Nanobody substitutions against a DUF1311 domain-containing protein

A methionine on one helix of the target meets both the framework and the CDR3 loop of the starting nanobody. The target is a DUF1311 domain-containing protein from Pseudomonadota (the sequence may be one domain of it), and the site is mostly helical. All structures and outcomes here come from computed assessment of the interface, with no experiment behind them.

Target sequence: MSKPIRLSFIAFVLYSPFAFAEPLPKSAKEAGARYAQALGAAETCDGLRVGKMAEALKNEFSGNDLKAFNAQAADVYASWQKVKNCSRPLDPNPCRIMIQLSCQSAVSEIGPEGSAIPHLLEIGGH

Starting nanobody: QVQLVESGGGLVQPGGSLRLSCVASGFTFSRYAMNWFRQAPGKEREFVAGVVANSGTTYYADSVKGRFTVSRDDAKNTVYLQMNSLKPEDTGVYYCKRVVSSFGDDLWGQGTQVTVSS

Folding the sequences together gives this model.
């Protein structure tokens, strides 16, 4: 006679930081883009850091999916380096606007309450 | 297949107006910021306007503030650029872009030509 599933087991799953509150992205490419968005934003934007869910997301992929993940992540990360290193000495406002938009988008989409994938990016030090 | 398709470009006199549309397919449009860029011949692509997902906050290049309005309709998977008081300097190919960084090579449209003739 099998034992019923205990409430404590269900509660652990509900509170586990290893479970996503939202569905995973539909594709490895989308996940790679969001992973790189987290890395780039943490390096570019004041007061942001990469969340633990970023590595958990990467670990969901292997084989050809991981190759697609990494390829997309490399492209998006390279574009974040362009944002970070944006310099227009005679007309600085376009760079400032690009950085602001990129950072606000990252927090809105992958921050603690991110509409796309929460907790890839966290607010605060460390 | 993931796709962005711009439309609404054309030839217009200085002081005129155009409304650009960019229709997205193959991805969850409401989860992405959307930007407009433009490129004049012999120049690099430059940021024009953007709209953040979720909050709907908008950003504009200084050269277009007060003349251009970016908006989005998530139900139609569409981002718009309303361009008023057009100047010859606004001539170029206009691109929409799905954003995970403002300069990223994530996803671009094919572009729509805007020509403001003097």
């Amino acid at each position: 006679m099998s034992k019923p599933i205990r409430l404590s087991f269900i509660a652990f799953v509900l509170y586990s930081p290893f479970a996503f509150a939202e569905p995973l992205p539909k594709s490895a490419k989308e996940a790679g883009a969001r992973y790189a968005q987290a890395l780039g934003a943490a390096e570019t934007c004041d007061g942001l850091r990469v969340g633990k869910m970023a590595e958990a997301l990467k670990n969901e992929f292997s084989g050809n999916d991981l190759k697609a993940f990494n390829a997309q992540a490399a492209d998006v990360y390279a574009s974040w380096q362009k944002v970070k290193n944006c310099s227009r000495p005679l007309d600085p406002n376009p760079c400032r606007i690009m950085i602001q938009l990129s950072c606000q988008s990252a927090v809105s989409e992958i921050g603690p309450e991110g509409s796309a994938i929460p907790h890839l990016l966290e607010i605060g030090g460390h | 297949q993931v796709q962005l398709v711009e439309s609404g470009g054309g030839l217009v006199q200085p002081g005129g107006s155009l409304r650009l549309s960019c229709v997205a397919s193959g991805f969850t449009f409401s989860r992405y910021a959307m930007n407009w860029f433009r490129q004049a011949p012999g120049k690099e692509r430059e940021f024009v306007a953007g709209v953040v997902a979720n909050s709907g906050t908008t950003y504009y290049a200084d050269s277009v503030k007060g003349r251009f309005t970016v908006s989005r309709d998530d139900a139609k998977n569409t981002v718009y650029l309303q361009m008023n008081s057009l100047k010859p300097e606004d001539t170029g190919v206009y691109y929409c872009k799905r954003v995970v960084s403002s300069f990223g090579d994530d996803l671009w449209g094919q572009g729509t030509q805007v020509t403001v003739s003097s």

Numbering is sequential along each chain, not by an antibody scheme. Substitutions are always in the nanobody. Each mutant is made from and compared with the current lead, which at first is the starting design.

1. N35K replaces a CDR1 asparagine that rests against the target's L101. The mutant scores far below the current lead, and no reliable complex is predicted. A long, charged lysine probably fits poorly beside a leucine, where little could compensate for its burial.

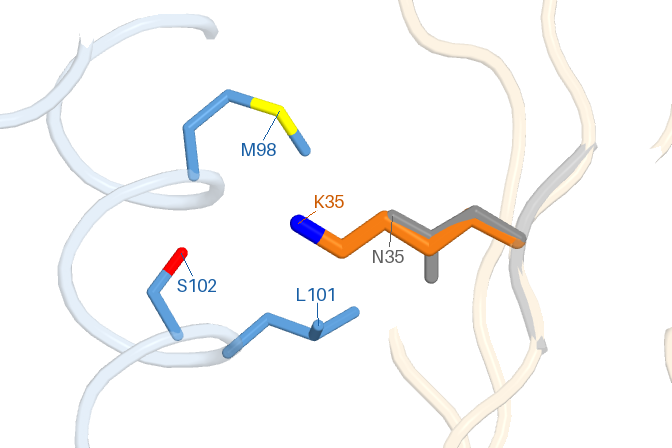
N35K laid onto the earlier pose near target M98, L101 and S102, with the old side chain gray, the new one orange and target residues blue. Dashes in these pictures mark polar contacts in a single prediction; the description keeps to bonds found in a majority of the models.

2. D106Y changes a CDR3 aspartate that has no consistent contact with the target. It scores about level with the lead and is not kept. The tyrosine finds no lasting partner either, so this position seems to lie outside the working interface.

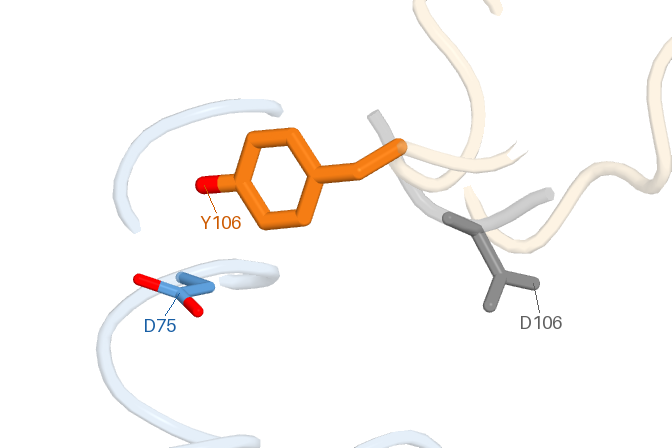
D106Y near target D75, with the old binder laid onto the new pose.

3. S101P, S102P and G104A come together in CDR3. S101 hydrogen-bonds to the target's S79 and touches W80. The nanobody's S102 hydrogen-bonds to the target's S102 and M98 backbone, and the G104 backbone bonds to target S79. This mutant scores far below the lead, with its placement uncertain. Prolines remove hydroxyls and backbone NH groups and restrict the loop, which could undo this polar network, but the three effects cannot be separated here.

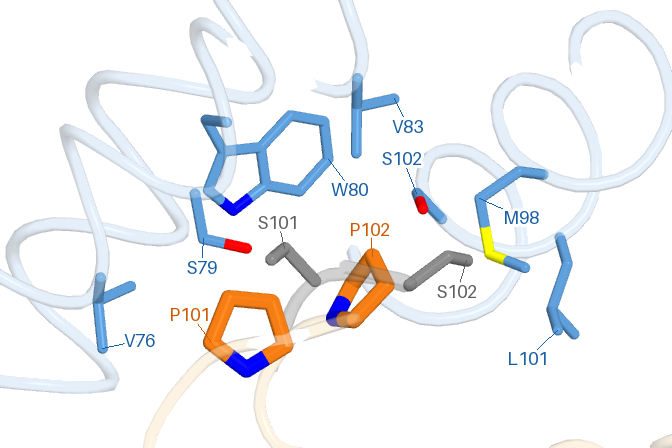
S101P and S102P among target S79, W80, M98 and S102.

4. R31N, G50R and S101V span all three CDRs. R31 bonds through its backbone to the target's R34 and lies against A116, G50 only grazes target L101, and S101 bonds to target S79. The combination scores far below the lead and yields no dependable pose. An arginine may be crowded where glycine stood, and valine cannot replace the serine's side-chain bond, though this mutant singles out no one cause.

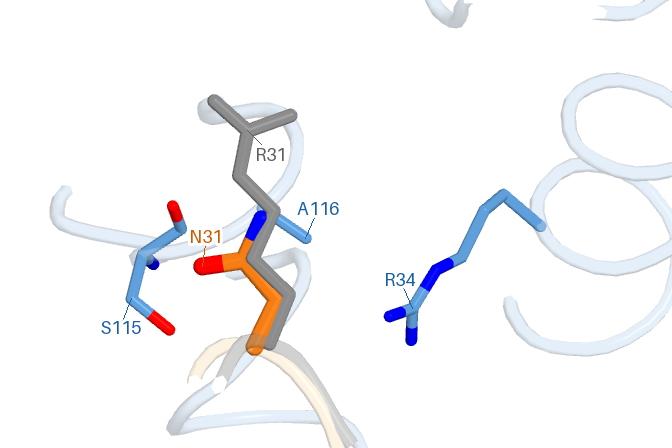
R31N laid onto the earlier pose beside target R34, S115 and A116.

5. N35D puts an acid in place of the asparagine next to the target's L101. Its score falls far below the lead's, and the model cannot settle on a complex. Aspartate is nearly the same size as asparagine, so, taken with N35K, the result suggests that charge of either sign is unwelcome against this nonpolar patch.

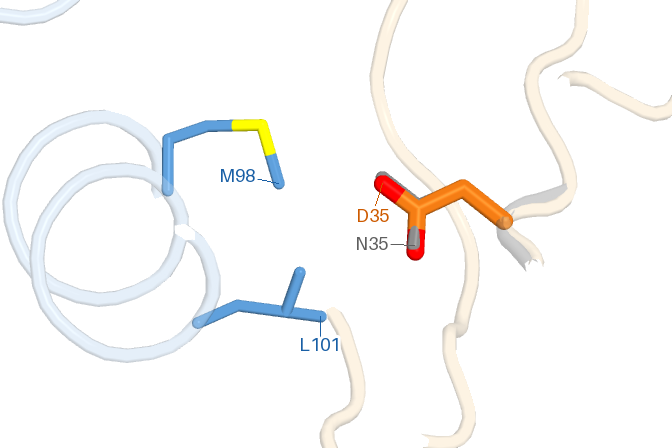
N35D laid onto the earlier pose near target M98 and L101.

6. N54S, S102T and F103I alter one CDR2 and two CDR3 residues. N54 touches the target's S115, the nanobody's S102 bonds to target M98 and S102, and F103 lies across target K82, V83, C86 and M98. The mutant scores far below the lead, without a trustworthy pose. Adjacent β-branched residues might distort CDR3, but the contribution of each substitution is unknown.

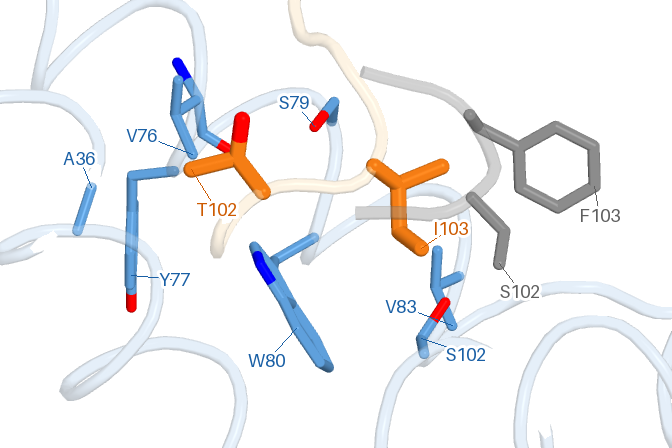
S102T and F103I laid onto the earlier pose near target S79, W80, V83 and S102.

7. V99Y enlarges a CDR3 valine that just brushes the target's E109. It scores below the lead. The tyrosine hydrogen-bonds to target S102 and touches S105, and a few contacts appear elsewhere, but V100 leaves target Q37 and D62 loses its packing against target N93. Making room for the ring may shift the nanobody at a cost that the new contacts do not repay.

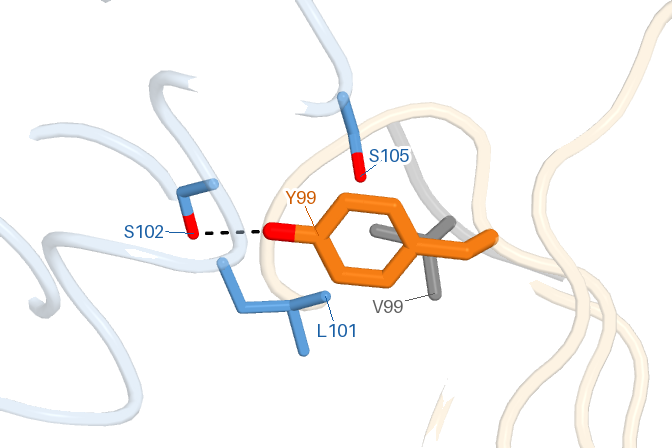
V99Y beside target L101, S102 and S105.

8. A53I changes a CDR2 alanine that sits against the target's E109 and bonds through its backbone to S108. The result is a score far below the lead's and no well-defined complex. A backbone bond requires close approach, which the bulkier isoleucine probably prevents.

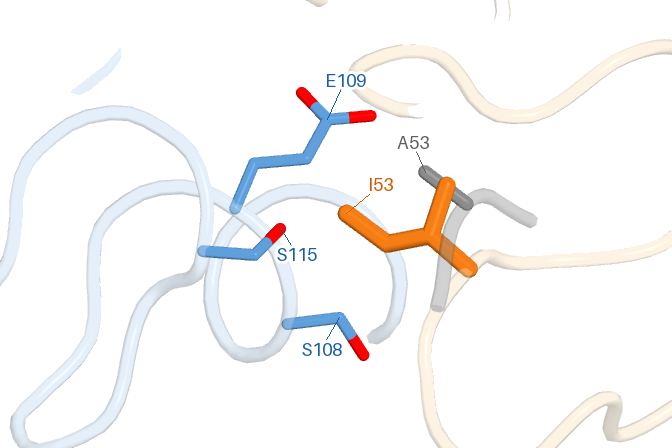
A53I next to target S108, E109 and S115.

9. F103L exchanges the CDR3 ring that covers the target's K82, V83, C86 and M98 for a leucine. The mutant scores roughly even with the lead, which stays in place. Leucine keeps only the contact with target V83, so a smaller hydrophobic side chain appears to be enough here.

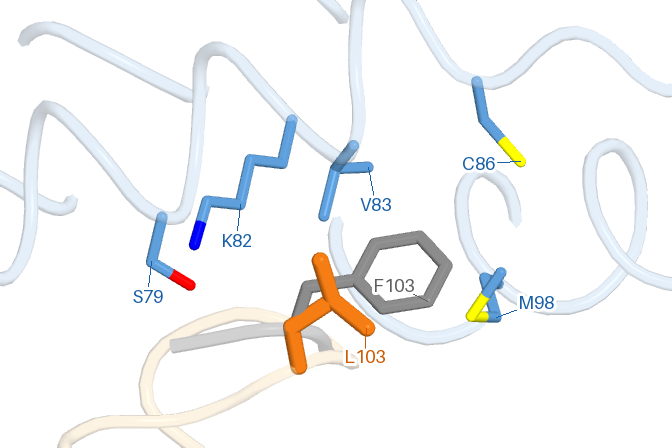
F103L near target K82, V83, C86 and M98.

10. A33R, S102Q and D105Q are made together. The nanobody's A33, in CDR1, bonds through its backbone to the target's E109. Its S102 bonds to target M98 and S102, while D105 has no regular partner. Together they score far below the lead, and no convincing pose emerges. Long side chains at two closely fitted positions are a plausible cause, although neither is isolated.

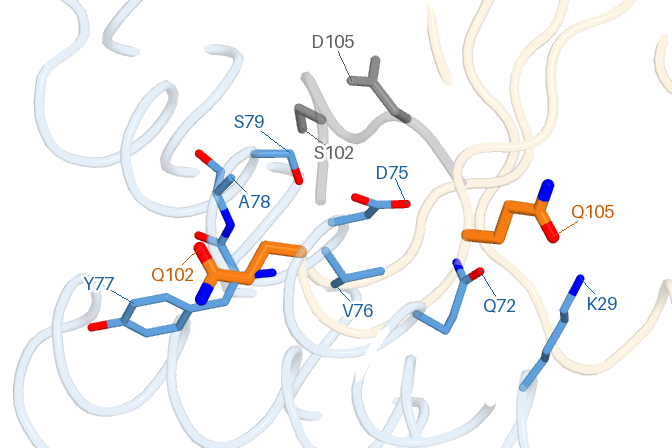
S102Q and D105Q laid onto the earlier pose near target D75, V76 and S79.

11. V100A trims a CDR3 valine that packs against the target's A33 and Q37. This mutant scores far below the lead, and its position on the target is unresolved. Alanine likely leaves a gap against that helix, suggesting that the position needs nonpolar bulk.

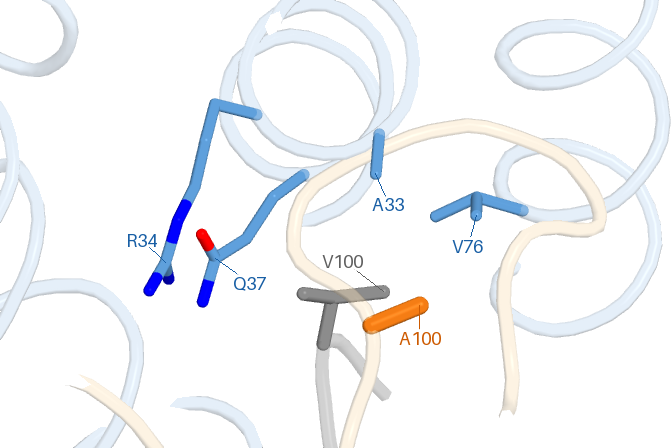
V100A laid onto the earlier pose near target A33, R34, Q37 and V76.

12. S101P, now alone, replaces the serine that bonds to the target's S79 and touches W80. It scores far below the lead, with no credible complex. This proline is therefore enough to account for mutant 3, probably because it both removes a hydrogen-bonding side chain and constrains the loop.

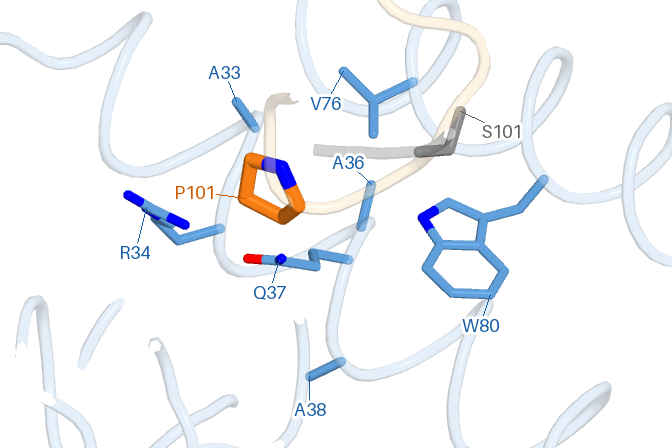
S101P laid onto the earlier pose near target Q37, V76 and W80.

13. R31N, by itself, shortens the CDR1 residue that touches the target's A116 and bonds through its backbone to R34. The mutant scores far above the current lead and replaces it. Asparagine keeps both contacts, while N54 trades packing on target S115 for hydrogen bonds to S108 and S115. Removing a positive charge near target R34 might help in this background, but the contacts at position 31 do not explain the gain. The drop in mutant 4 evidently involves G50R or S101V.

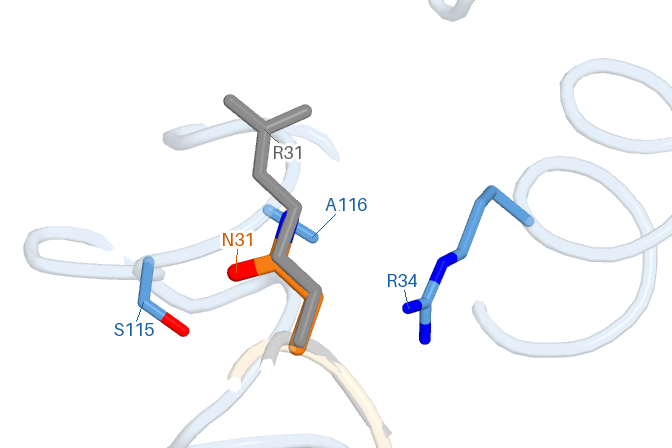
R31N beside target R34, S115 and A116.

14. V99T places a hydroxyl on the valine that skims the target's E109. It scores on a par with the lead and is not carried forward. Threonine is just as marginal a contact, and its valine-like size may be why it is tolerated where tyrosine is not. N54 loses its hydrogen bonds to target S108 and S115 at no evident cost, which casts doubt on them as the source of the previous gain.

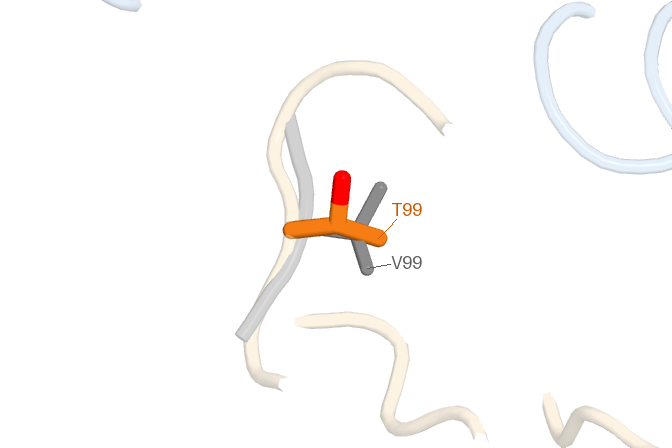
V99T, with no target residue close enough to be drawn.

15. V52L lengthens a CDR2 valine that lies on the target's Q104 and S105. It scores above the lead and is adopted, alongside R31N. Leucine keeps those contacts and also reaches target L101. S101 shows a hydrogen bond to target S79, while A53 loses its backbone bond to target S108. The added leucine-to-leucine packing is a likely reason for the improvement.

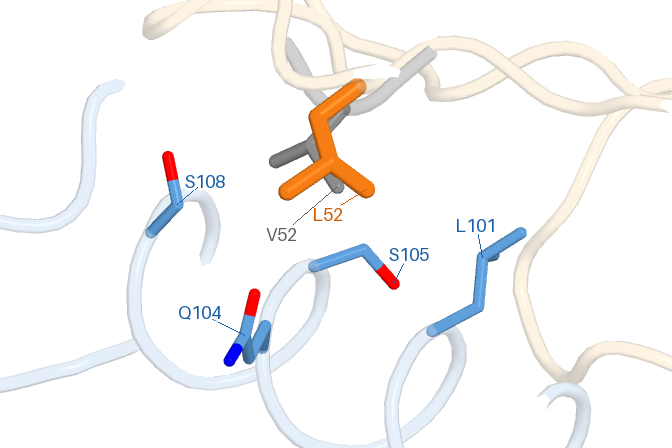
V52L against target L101, Q104, S105 and S108.

16. L52V, V100F and S101N restore the CDR2 valine and change two CDR3 neighbors. In the lead, L52 touches the target's L101, Q104 and S105. V100 touches target Q37 and V76 and bonds through its backbone to W80, and S101 bonds to target S79 and touches W80. Scoring above the lead, this mutant takes its place. F100 spreads over target A33, R34, Q37 and V76, with its backbone now bonded to Q37. N101 keeps a bond to target S79 and extends to V83. V52 no longer reaches target L101, A53 regains its bond to target S108, and Y32, N54 and Y59 each give up an interaction. Fuller coverage by CDR3 would fit the result of V100A, but no single substitution can be credited.

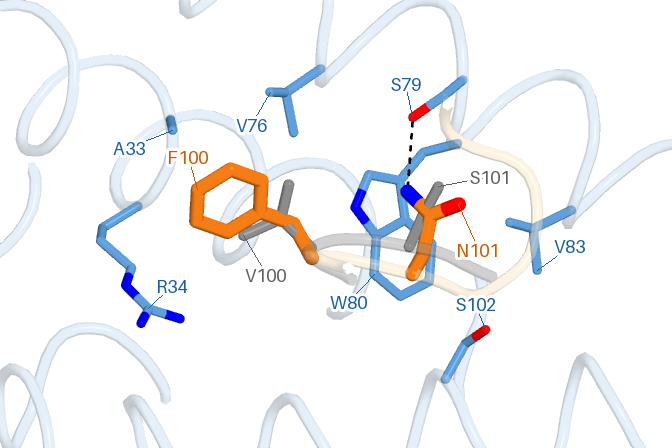
V100F and S101N among target A33, R34, V76, S79, W80 and V83.

17. N31R returns arginine to the position that touches the target's A116 and bonds through its backbone to R34. The score is about the same as the lead's, so N31 stays. Both contacts persist, and N101 loses only its packing against target S79. The earlier advantage of asparagine seems to depend on the rest of the design, for reasons the contacts do not show.

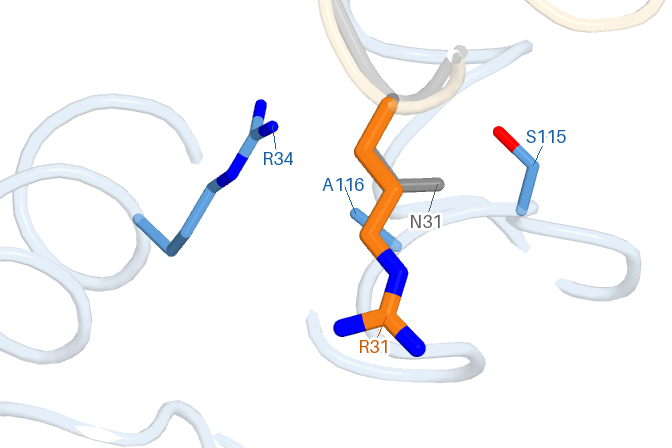
N31R beside target R34, S115 and A116.

18. A33I enlarges the CDR1 alanine whose backbone bonds to the target's E109. The mutant scores far below the lead and has no reliable predicted pose. As with A53I, a branched side chain probably holds the backbone away from its partner, which would also fit the mutant containing A33R.

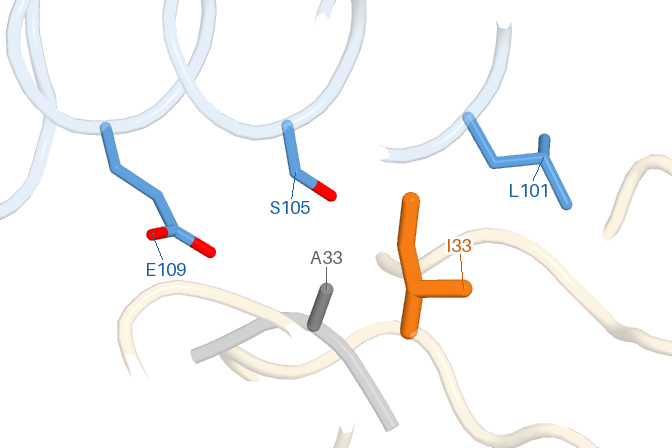
A33I near target L101, S105 and E109.

The best design overall is mutant 16, which differs from the start by R31N, V100F and S101N. It scores far above the starting nanobody, and its interface is predicted with confidence.

Final nanobody: QVQLVESGGGLVQPGGSLRLSCVASGFTFSNYAMNWFRQAPGKEREFVAGVVANSGTTYYADSVKGRFTVSRDDAKNTVYLQMNSLKPEDTGVYYCKRVFNSFGDDLWGQGTQVTVSS

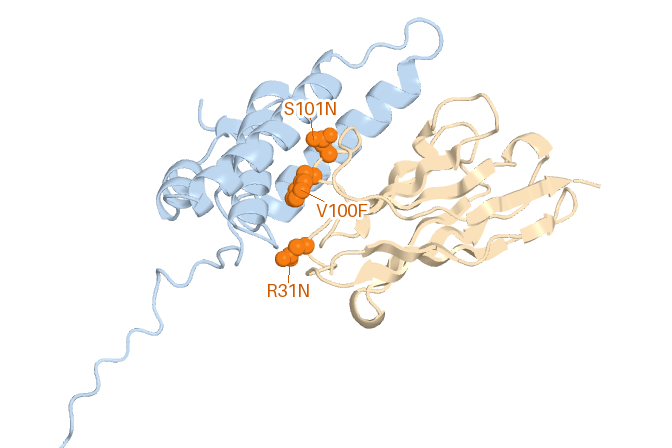
The final complex, with the target pale blue, the binder pale orange and the side chains that differ from the start as orange spheres.

The predictions favor a binder whose CDR3 fits closely against the target's helices. Position 100 calls for a sizeable hydrophobic side chain toward target A33, Q37 and V76, and position 101 for serine or asparagine to bond with target S79. The best design has phenylalanine and asparagine there. Position 103 accepts phenylalanine or leucine against target V83. Serine is the cautious choice at 102, where replacements appear only in combinations, all of them low-scoring.

Around the target's I97, M98 and L101, the modelled interface uses the nanobody's aromatic F37, F47 and Y59, and framework D62 bonds to target N93; none of these is varied. Valine or leucine suits position 52, and alanines at 33 and 53 allow backbone bonds to target E109 and S108. Asparagine at 31 scores above or level with arginine, depending on the background, and tyrosine at 106 makes no clear difference. The predictions argue against charge at 35, bulk at 33, 53 or 99, alanine at 100 and proline at 101.